Side chain edits in a minibinder against DinB

The starting design was a helical minibinder of 68 residues that sat across a largely helical face of the damage-inducible protein DinB from Cytophagia. All structures and binding outcomes here were computed, and none was measured.

Target sequence: MKERFTRLYEYNIWANNLFVDVLKSNVYKNEKITTLFHHIGNAQLIWLDRITHAEENVPGVWTEGSLPDAIKLVNRSSQRWLDFIYSQEEYEEVIKYKNSKGEAYENRISDILTHVANHGTHHRGQLATLLREEEITPPVSDFIFYVRT

Starting binder: MTLEEFFAAEDEIQERIWQDPELMERYRSLMAAWADNPGDPEADDALWRFEREQGESELYEKMVESLQ

In silico complex, binder last:
């Protein structure tokens, strides 16, 4: 379990860094591109706060920011996820948390880990679509290309 | 739709799946196949198809339309 999630989250970081390179190297007019990349980081931080029982909704999490702010958020939250995975001994443990509406839920750590990684992959697909609309070639970030490196 | 409202809507779709034992079993199986078979197009397609059936594609389209 630890090795599986370490590889998956190292992939997640690798893929996000490919997008960082493209976003930094290009001028794009659609501000939704930065907003959506920032959302990847927001979601990573929110799920970390849910499973670690940290303070929910840190004031800066939902605000739109510059691309450098979004990059800092994505990088910091991704490193915290790797740190969590490294420190975790059991992955089938059930974690109780409250959703955005304060409603109580519970899920296995393994299910949450897989969901967060898939959520980031899904939004990178949306980012790729937005980049193509700006005539910017999106990065090749599929998991298979990561494993071939 | 604000980013906060979008995240809450994502939560609702995921919570519906996670509270339904049959949907959750399908989702867990598809996610495991995806995570364990890197680059398998059948695993990718199956997971994306399931998520589209559960309304995630429509939600993401609304997000793009409603963002400034």
């Amino acid at each position: 379990m630890k090795e599986r999630f370490t590889r998956l989250y190292e992939y997640n970081i690798w893929a996000n860094n490919l997008f960082v390179d493209v976003l930094k190297s290009n001028v794009y007019k659609n501000e939704k591109i930065t907003t959506l990349f920032h959302h990847i980081g927001n979601a990573q931080l929110i799920w970390l706060d849910r499973i670690t029982h940290a303070e929910e909704n840190v004031p800066g999490v939902w605000t739109e920011g510059s691309l450098p702010d979004a990059i800092k958020l994505v990088n910091r939250s991704s490193q915290r996820w790797l740190d969590f995975i490294y420190s975790q001994e059991e992955y089938e443990e059930v974690i109780k948390y409250k959703n955005s509406k304060g409603e109580a839920y519970e899920n296995r750590i393994s299910d949450i880990l897989t969901h967060v990684a898939n959520h980031g992959t899904h939004h990178r697909g949306q980012l790729a679509t937005l980049l193509r609309e700006e005539e910017i070639t999106p990065p090749v970030s599929d998991f298979i290309f990561y494993v071939r490196t | 739709m604000t980013l906060e409202e979008f995240f809450a809507a994502e939560d609702e779709i995921q919570e519906r799946i996670w509270q339904d034992p049959e949907l959750m079993e399908r989702y867990r199986s598809l996610m495991a196949a995806w995570a364990d078979n890197p680059g398998d197009p059948e695993a990718d397609d199956a997971l994306w198809r399931f998520e589209r059936e559960q309304g995630e594609s429509e939600l993401y389209e609304k997000m793009v339309e409603s963002l400034q």

On the binder's first helix, Phe7 lay against target His39, Ala43, Ile46 and Trp62, Glu10 hydrogen bonded to target His39, His119 and His123, and Asp11 paired with target Arg50. The second helix set Arg28 against target Asp111 and Trp34 against target Leu8. Near the binder's C terminus, Tyr60 covered target His122 and His123, while Met63 and Leu67 met the helix carrying target Lys32 and Leu36. Each trial edited the binder and was compared with the working design, meaning the best one so far.

The first trial put tyrosine in place of Leu3 and valine in place of Glu15, and the predicted complex was looser. Leu3 had rested on target Thr35 and Trp62, and Glu15 had hydrogen bonded to target Asn99 and Tyr105. Valine's side chain cannot make those bonds, but no reliable pose emerged to show which edit mattered.

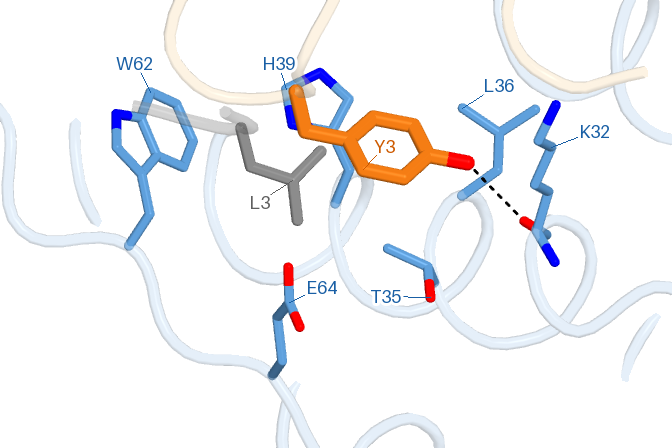
Tyrosine in place of Leu3 near target Thr35 and Trp62, with the old side chain gray, the new one orange and target residues blue. Throughout, dashed lines are the polar contacts of just the one model drawn; only those that persist from model to model count as bonds in the text.

With glutamate in place of Asp11 and tryptophan in place of Arg28, the binder was predicted to underperform the working design. Its placement was uncertain. Tryptophan gave up the charge that had paired with target Asp111, and the longer acid may have fitted poorly between target Arg50 and Ser100.

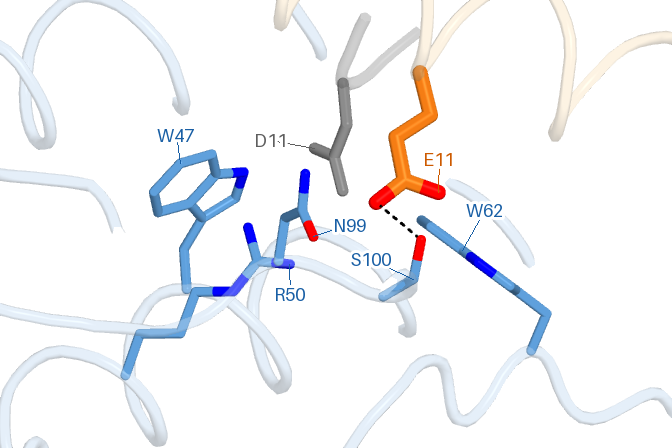
Glutamate in place of Asp11, near target Arg50 and Ser100.

Given lysine in place of Glu15 and glutamate in place of Arg28, the binder was expected to hold the target far less well. Both edits reversed a charge. There was no trustworthy pose, but an acid facing target Asp111 would probably be repelled, and lysine may have broken the bonds to target Asn99 and Tyr105.

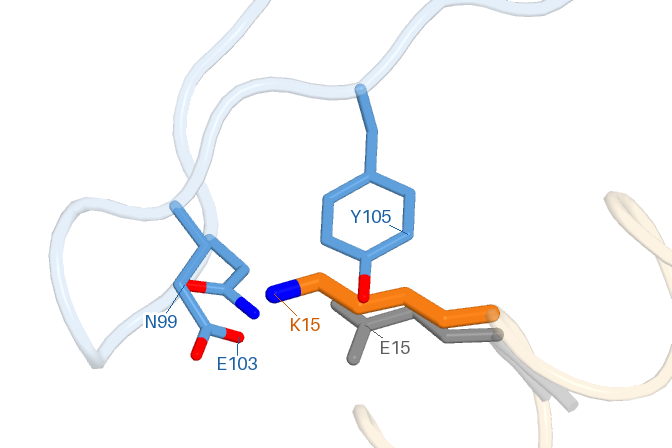
Lysine in place of Glu15, overlaid on the earlier pose beside target Asn99, Glu103 and Tyr105.

Putting valine in place of Trp34 and methionine in place of Pro38 hurt predicted binding. The tryptophan had spanned target Leu8, Asn118 and Thr121, and the loop proline had touched target Phe143 and Val147. Valine may have been too small and the loop too flexible, though the new contacts could not be established.

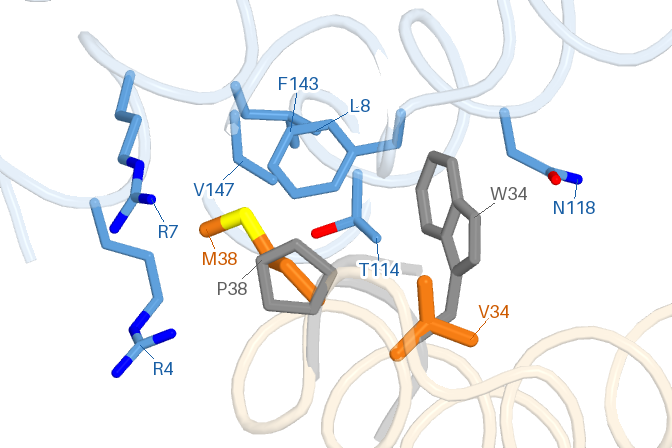
Valine in place of Trp34 and methionine in place of Pro38, near target Leu8, Asn118 and Phe143.

The complex bearing tyrosine in place of Arg28 and arginine in place of Glu51 was modelled as looser, with no clear geometry. Tyrosine could not keep the salt bridge to target Asp111, and arginine on the third helix may have disturbed the hydrogen bond to target Asn118.

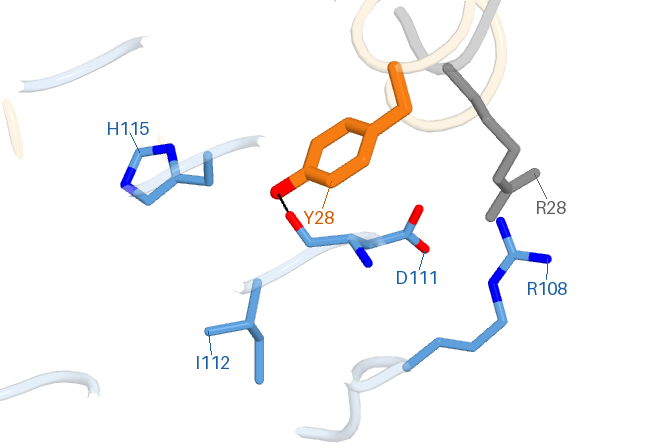
Tyrosine in place of Arg28, near target Arg108 and Asp111.

With tryptophan in place of Ala35 as its only edit, the binder fell short of the working design in predicted affinity. The alanine, on the second helix, had only grazed target Arg7 and Phe143. The large ring may have lacked room, but the pose was too doubtful to confirm that.

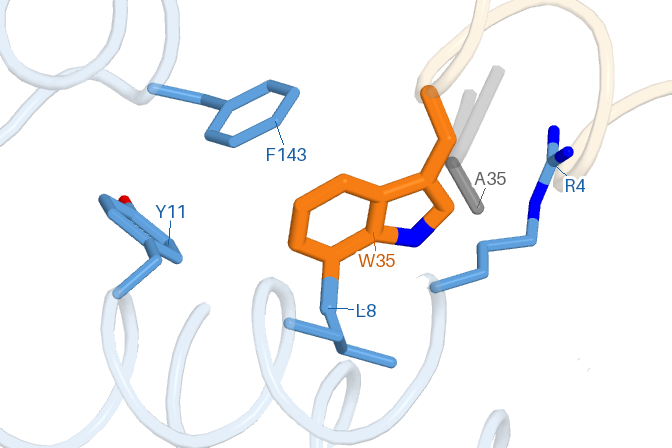
Tryptophan in place of Ala35, near target Arg4, Tyr11 and Phe143.

After phenylalanine went in place of Glu10 and valine in place of Trp48, the target was predicted to be bound far worse, in no settled orientation. Phenylalanine cannot hydrogen bond to the target histidines as Glu10 had. Trp48 had hardly reached target His122, although shrinking it could have unsettled the binder's own fold.

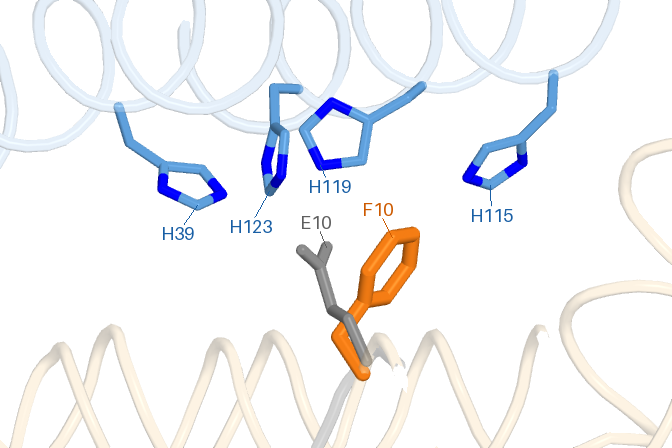
Phenylalanine in place of Glu10, overlaid on the earlier pose among target His39, His119 and His123.

Alanine in place of Phe7 with arginine in place of Trp18 was about neutral for computed binding, and neither was kept. Ala7 made no lasting contact, while Arg18 touched target Asn107 but lost target Trp47 and His115. New packing elsewhere, including binder Glu10 on target His115 and binder Asp11 on target Tyr105, may have offset the missing rings.

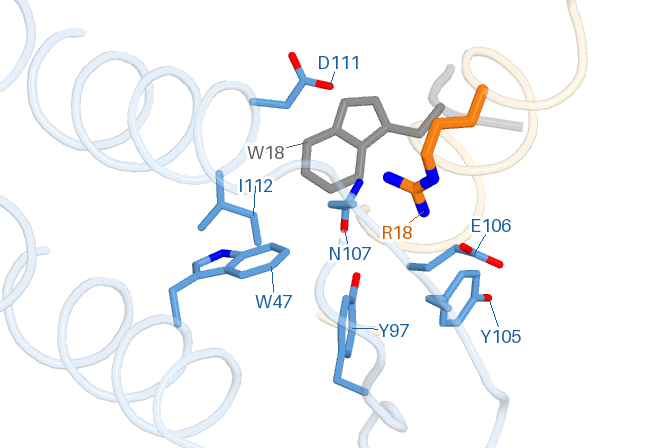
Arginine in place of Trp18, near target Trp47 and Asn107.

A complex with proline in place of Phe7 and asparagine in place of Glu10 came out looser in the prediction. No dependable pose was found, but proline may have distorted the first helix, and asparagine offered the target histidines a shorter, uncharged partner.

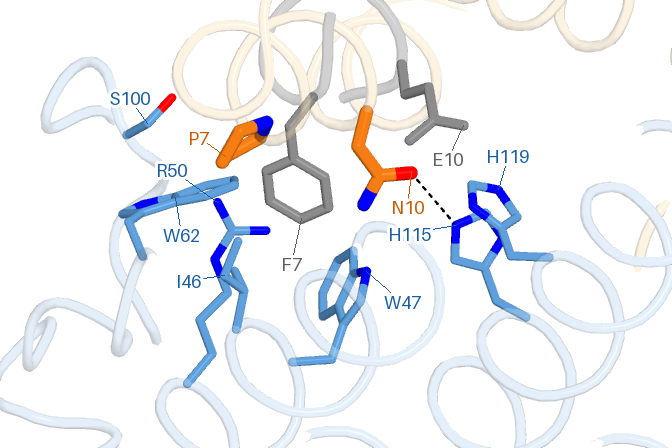
Proline in place of Phe7 and asparagine in place of Glu10, near target Ile46, Trp62 and His119.

With aspartate in place of Leu3 and phenylalanine in place of Met63, the binder was predicted to outperform the working design by a wide margin. Asp3 gave up the leucine's packing on target Thr35 and Trp62 and had no steady partner. Phe63, on the fourth helix, lay on target Lys32 and Leu36, where methionine had met Leu36 and His39. The ring may have suited that nonpolar surface, but the contacts did not explain so large a gain. Both edits were carried forward.

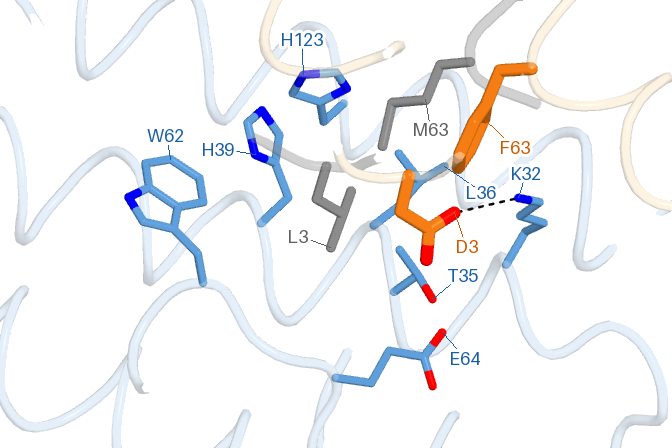
Aspartate in place of Leu3 and phenylalanine in place of Met63, near target Lys32, Leu36 and Trp62.

Once histidine stood in place of Glu10 and glutamine in place of Met31, the target was expected to be held much more weakly. The variant could not be placed reliably. It had lost both the acid facing the target histidines and the nonpolar side chain lying on target Thr114 and His115, and either loss could have been responsible.

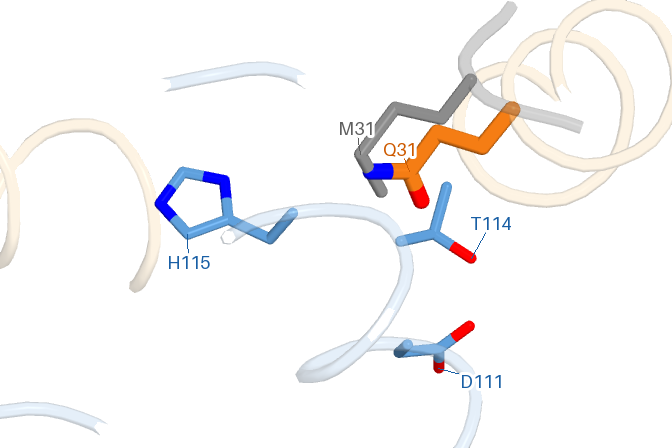
Glutamine in place of Met31, near target Thr114 and His115.

Asparagine in place of Glu10 with aspartate in place of Met31 hurt predicted binding badly and left the pose unresolved. The same contacts were at stake, and Asp31 may also have been repelled by target Asp111.

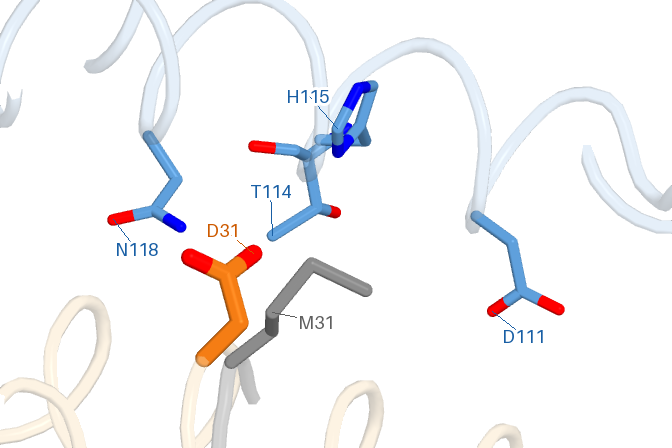
Aspartate in place of Met31, overlaid on the earlier pose near target Asp111 and Thr114.

The complex carrying tyrosine in place of Trp34 and leucine in place of Phe63 was computed to be about as tight as before, so the working design stayed. Tyrosine covered the same target patch, from Leu8 to Thr121, and added hydrogen bonds to Thr121 and the backbone of Ala117 and Asn118 there. Leu63 touched target His39 instead of Lys32 and Leu36. Both positions seemed to tolerate another sizeable, mostly nonpolar residue.

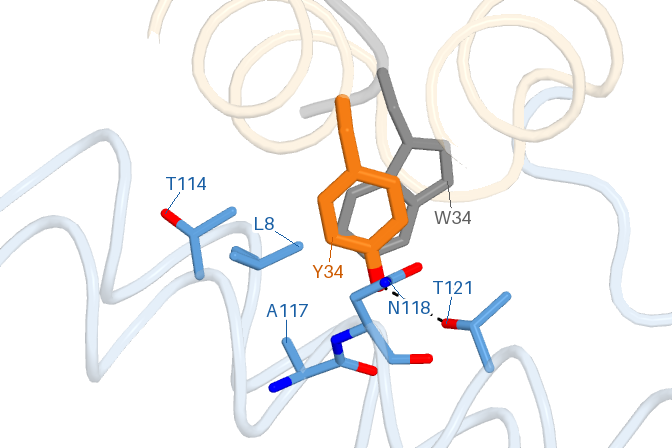
Tyrosine in place of Trp34, near target Leu8, Ala117, Asn118 and Thr121.

With methionine in place of Phe6 and tryptophan in place of Phe7, the binder fell far behind in predicted affinity. Met6 lost the contact with target His123. Trp7 reached target Ala43 and Ile46 but left Trp62, and binder Phe63 came off target Leu36. The salt bridge from binder Glu12 to target Lys101 also went, suggesting that the first helix sat less well.

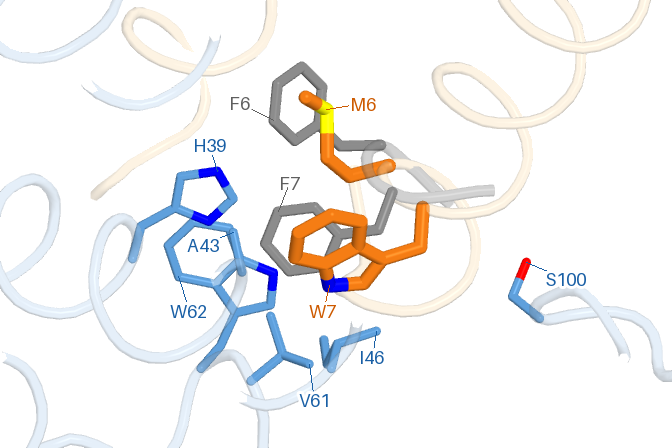
Methionine in place of Phe6 and tryptophan in place of Phe7 near target His39, Ile46 and Trp62, with the old binder overlaid on the new pose.

After lysine went in place of Glu56, the target was predicted to be bound better, and the edit was kept. This fourth-helix residue only brushed the target, at His122 before and His115 afterwards. The benefit may have been electrostatic or indirect, since binder Trp48 gained a hydrogen bond to target Asn118, and binder Glu10 and Pro38 settled against target His115 and Leu8 respectively.

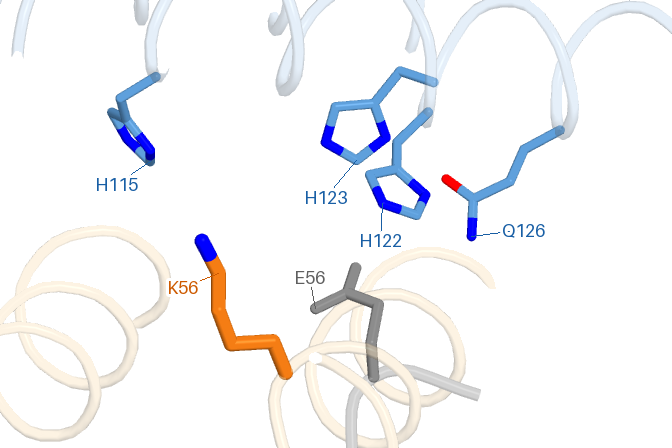
Lysine in place of Glu56, near target His115 and His122.

Proline in place of Gln14 with alanine in place of Leu67 sharply weakened modelled binding. Proline lost the hydrogen bond to target His115 and probably strained the first helix. Alanine still touched target Lys32 but no longer reached Thr35 or Leu36. The binder shifted, and its Asp3 lost hydrogen bonds that it had by then formed with target His39 and Asn42.

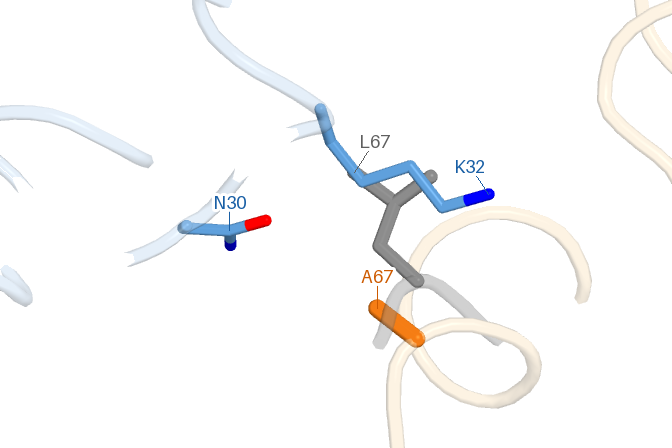
Alanine in place of Leu67 near target Asn30 and Lys32, with the old binder overlaid on the new pose.

The complex with isoleucine in place of Gln14 and glutamine in place of Trp18 was predicted to be far tighter, and both edits joined the working design. Trp18 had been making only glancing contact with target Asn107, whereas Gln18 hydrogen bonded to it and to the backbone of target Glu106. An amide plausibly suited that strand better than a bulky ring. Ile14 gave up the bond to target His115, so that bond appeared dispensable, but the two edits' contributions could not be separated.

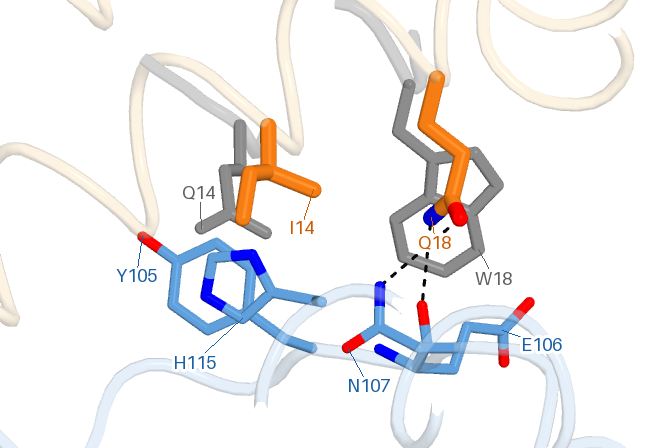
Isoleucine in place of Gln14 and glutamine in place of Trp18, near target Glu106, Asn107 and His115.

With isoleucine in place of Asp3 and histidine in place of Arg28, the binder was expected to underperform the working design. Ile3 still touched target Trp62 but lost the hydrogen bonds to target His39 and Asn42. His28 hydrogen bonded to target Arg108 and Asp111, perhaps a poor exchange for the salt bridge.

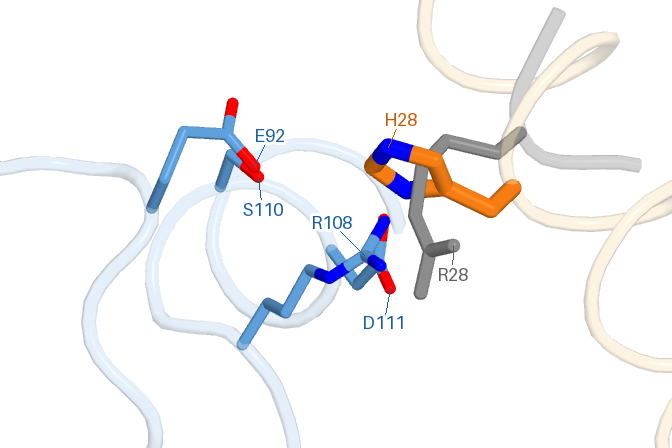
Histidine in place of Arg28, near target Arg108 and Asp111.

The best design overall carried Asp3, Ile14, Gln18, Lys56 and Phe63. It had a confidently modelled interface and was predicted to bind far better than the start.

Final binder: MTDEEFFAAEDEIIERIQQDPELMERYRSLMAAWADNPGDPEADDALWRFEREQGKSELYEKFVESLQ

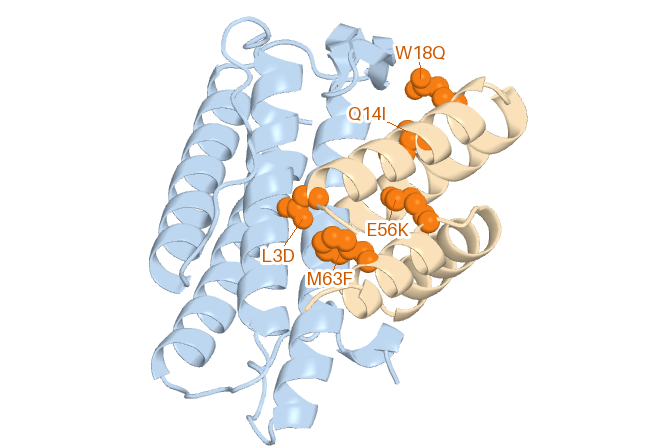
The final complex, with the target pale blue, the binder pale orange and side chains that differ from the start as orange spheres.

The predictions favored a first helix with well-placed polar groups: Asp3 at target His39 and Asn42, Asp11 at target Arg50, Gln18 along the strand at target Glu106 and Asn107, and Glu10 among the target histidines, finally bonded to His115. They also favored Arg28 opposite target Asp111. Every variant that replaced Glu10 or Arg28 fared worse, though each carried a second edit. Lys56, which ended up hydrogen bonded to target His115, was the only gain traced to a single edit.

For packing, the predictions favored Phe6 near target His39, Met31 on target Thr114, an aromatic residue at binder position 34 over target Leu8, and large nonpolar side chains at binder positions 63 and 67 around target Leu36. Binder Tyr60 stayed on the target histidines but was never varied, and Phe7 packed broadly yet was dispensable in one pairing. The changes to avoid, judged mostly from paired edits, were proline within the first helix, acids facing target Asp111, and tryptophan at binder position 7 or 35.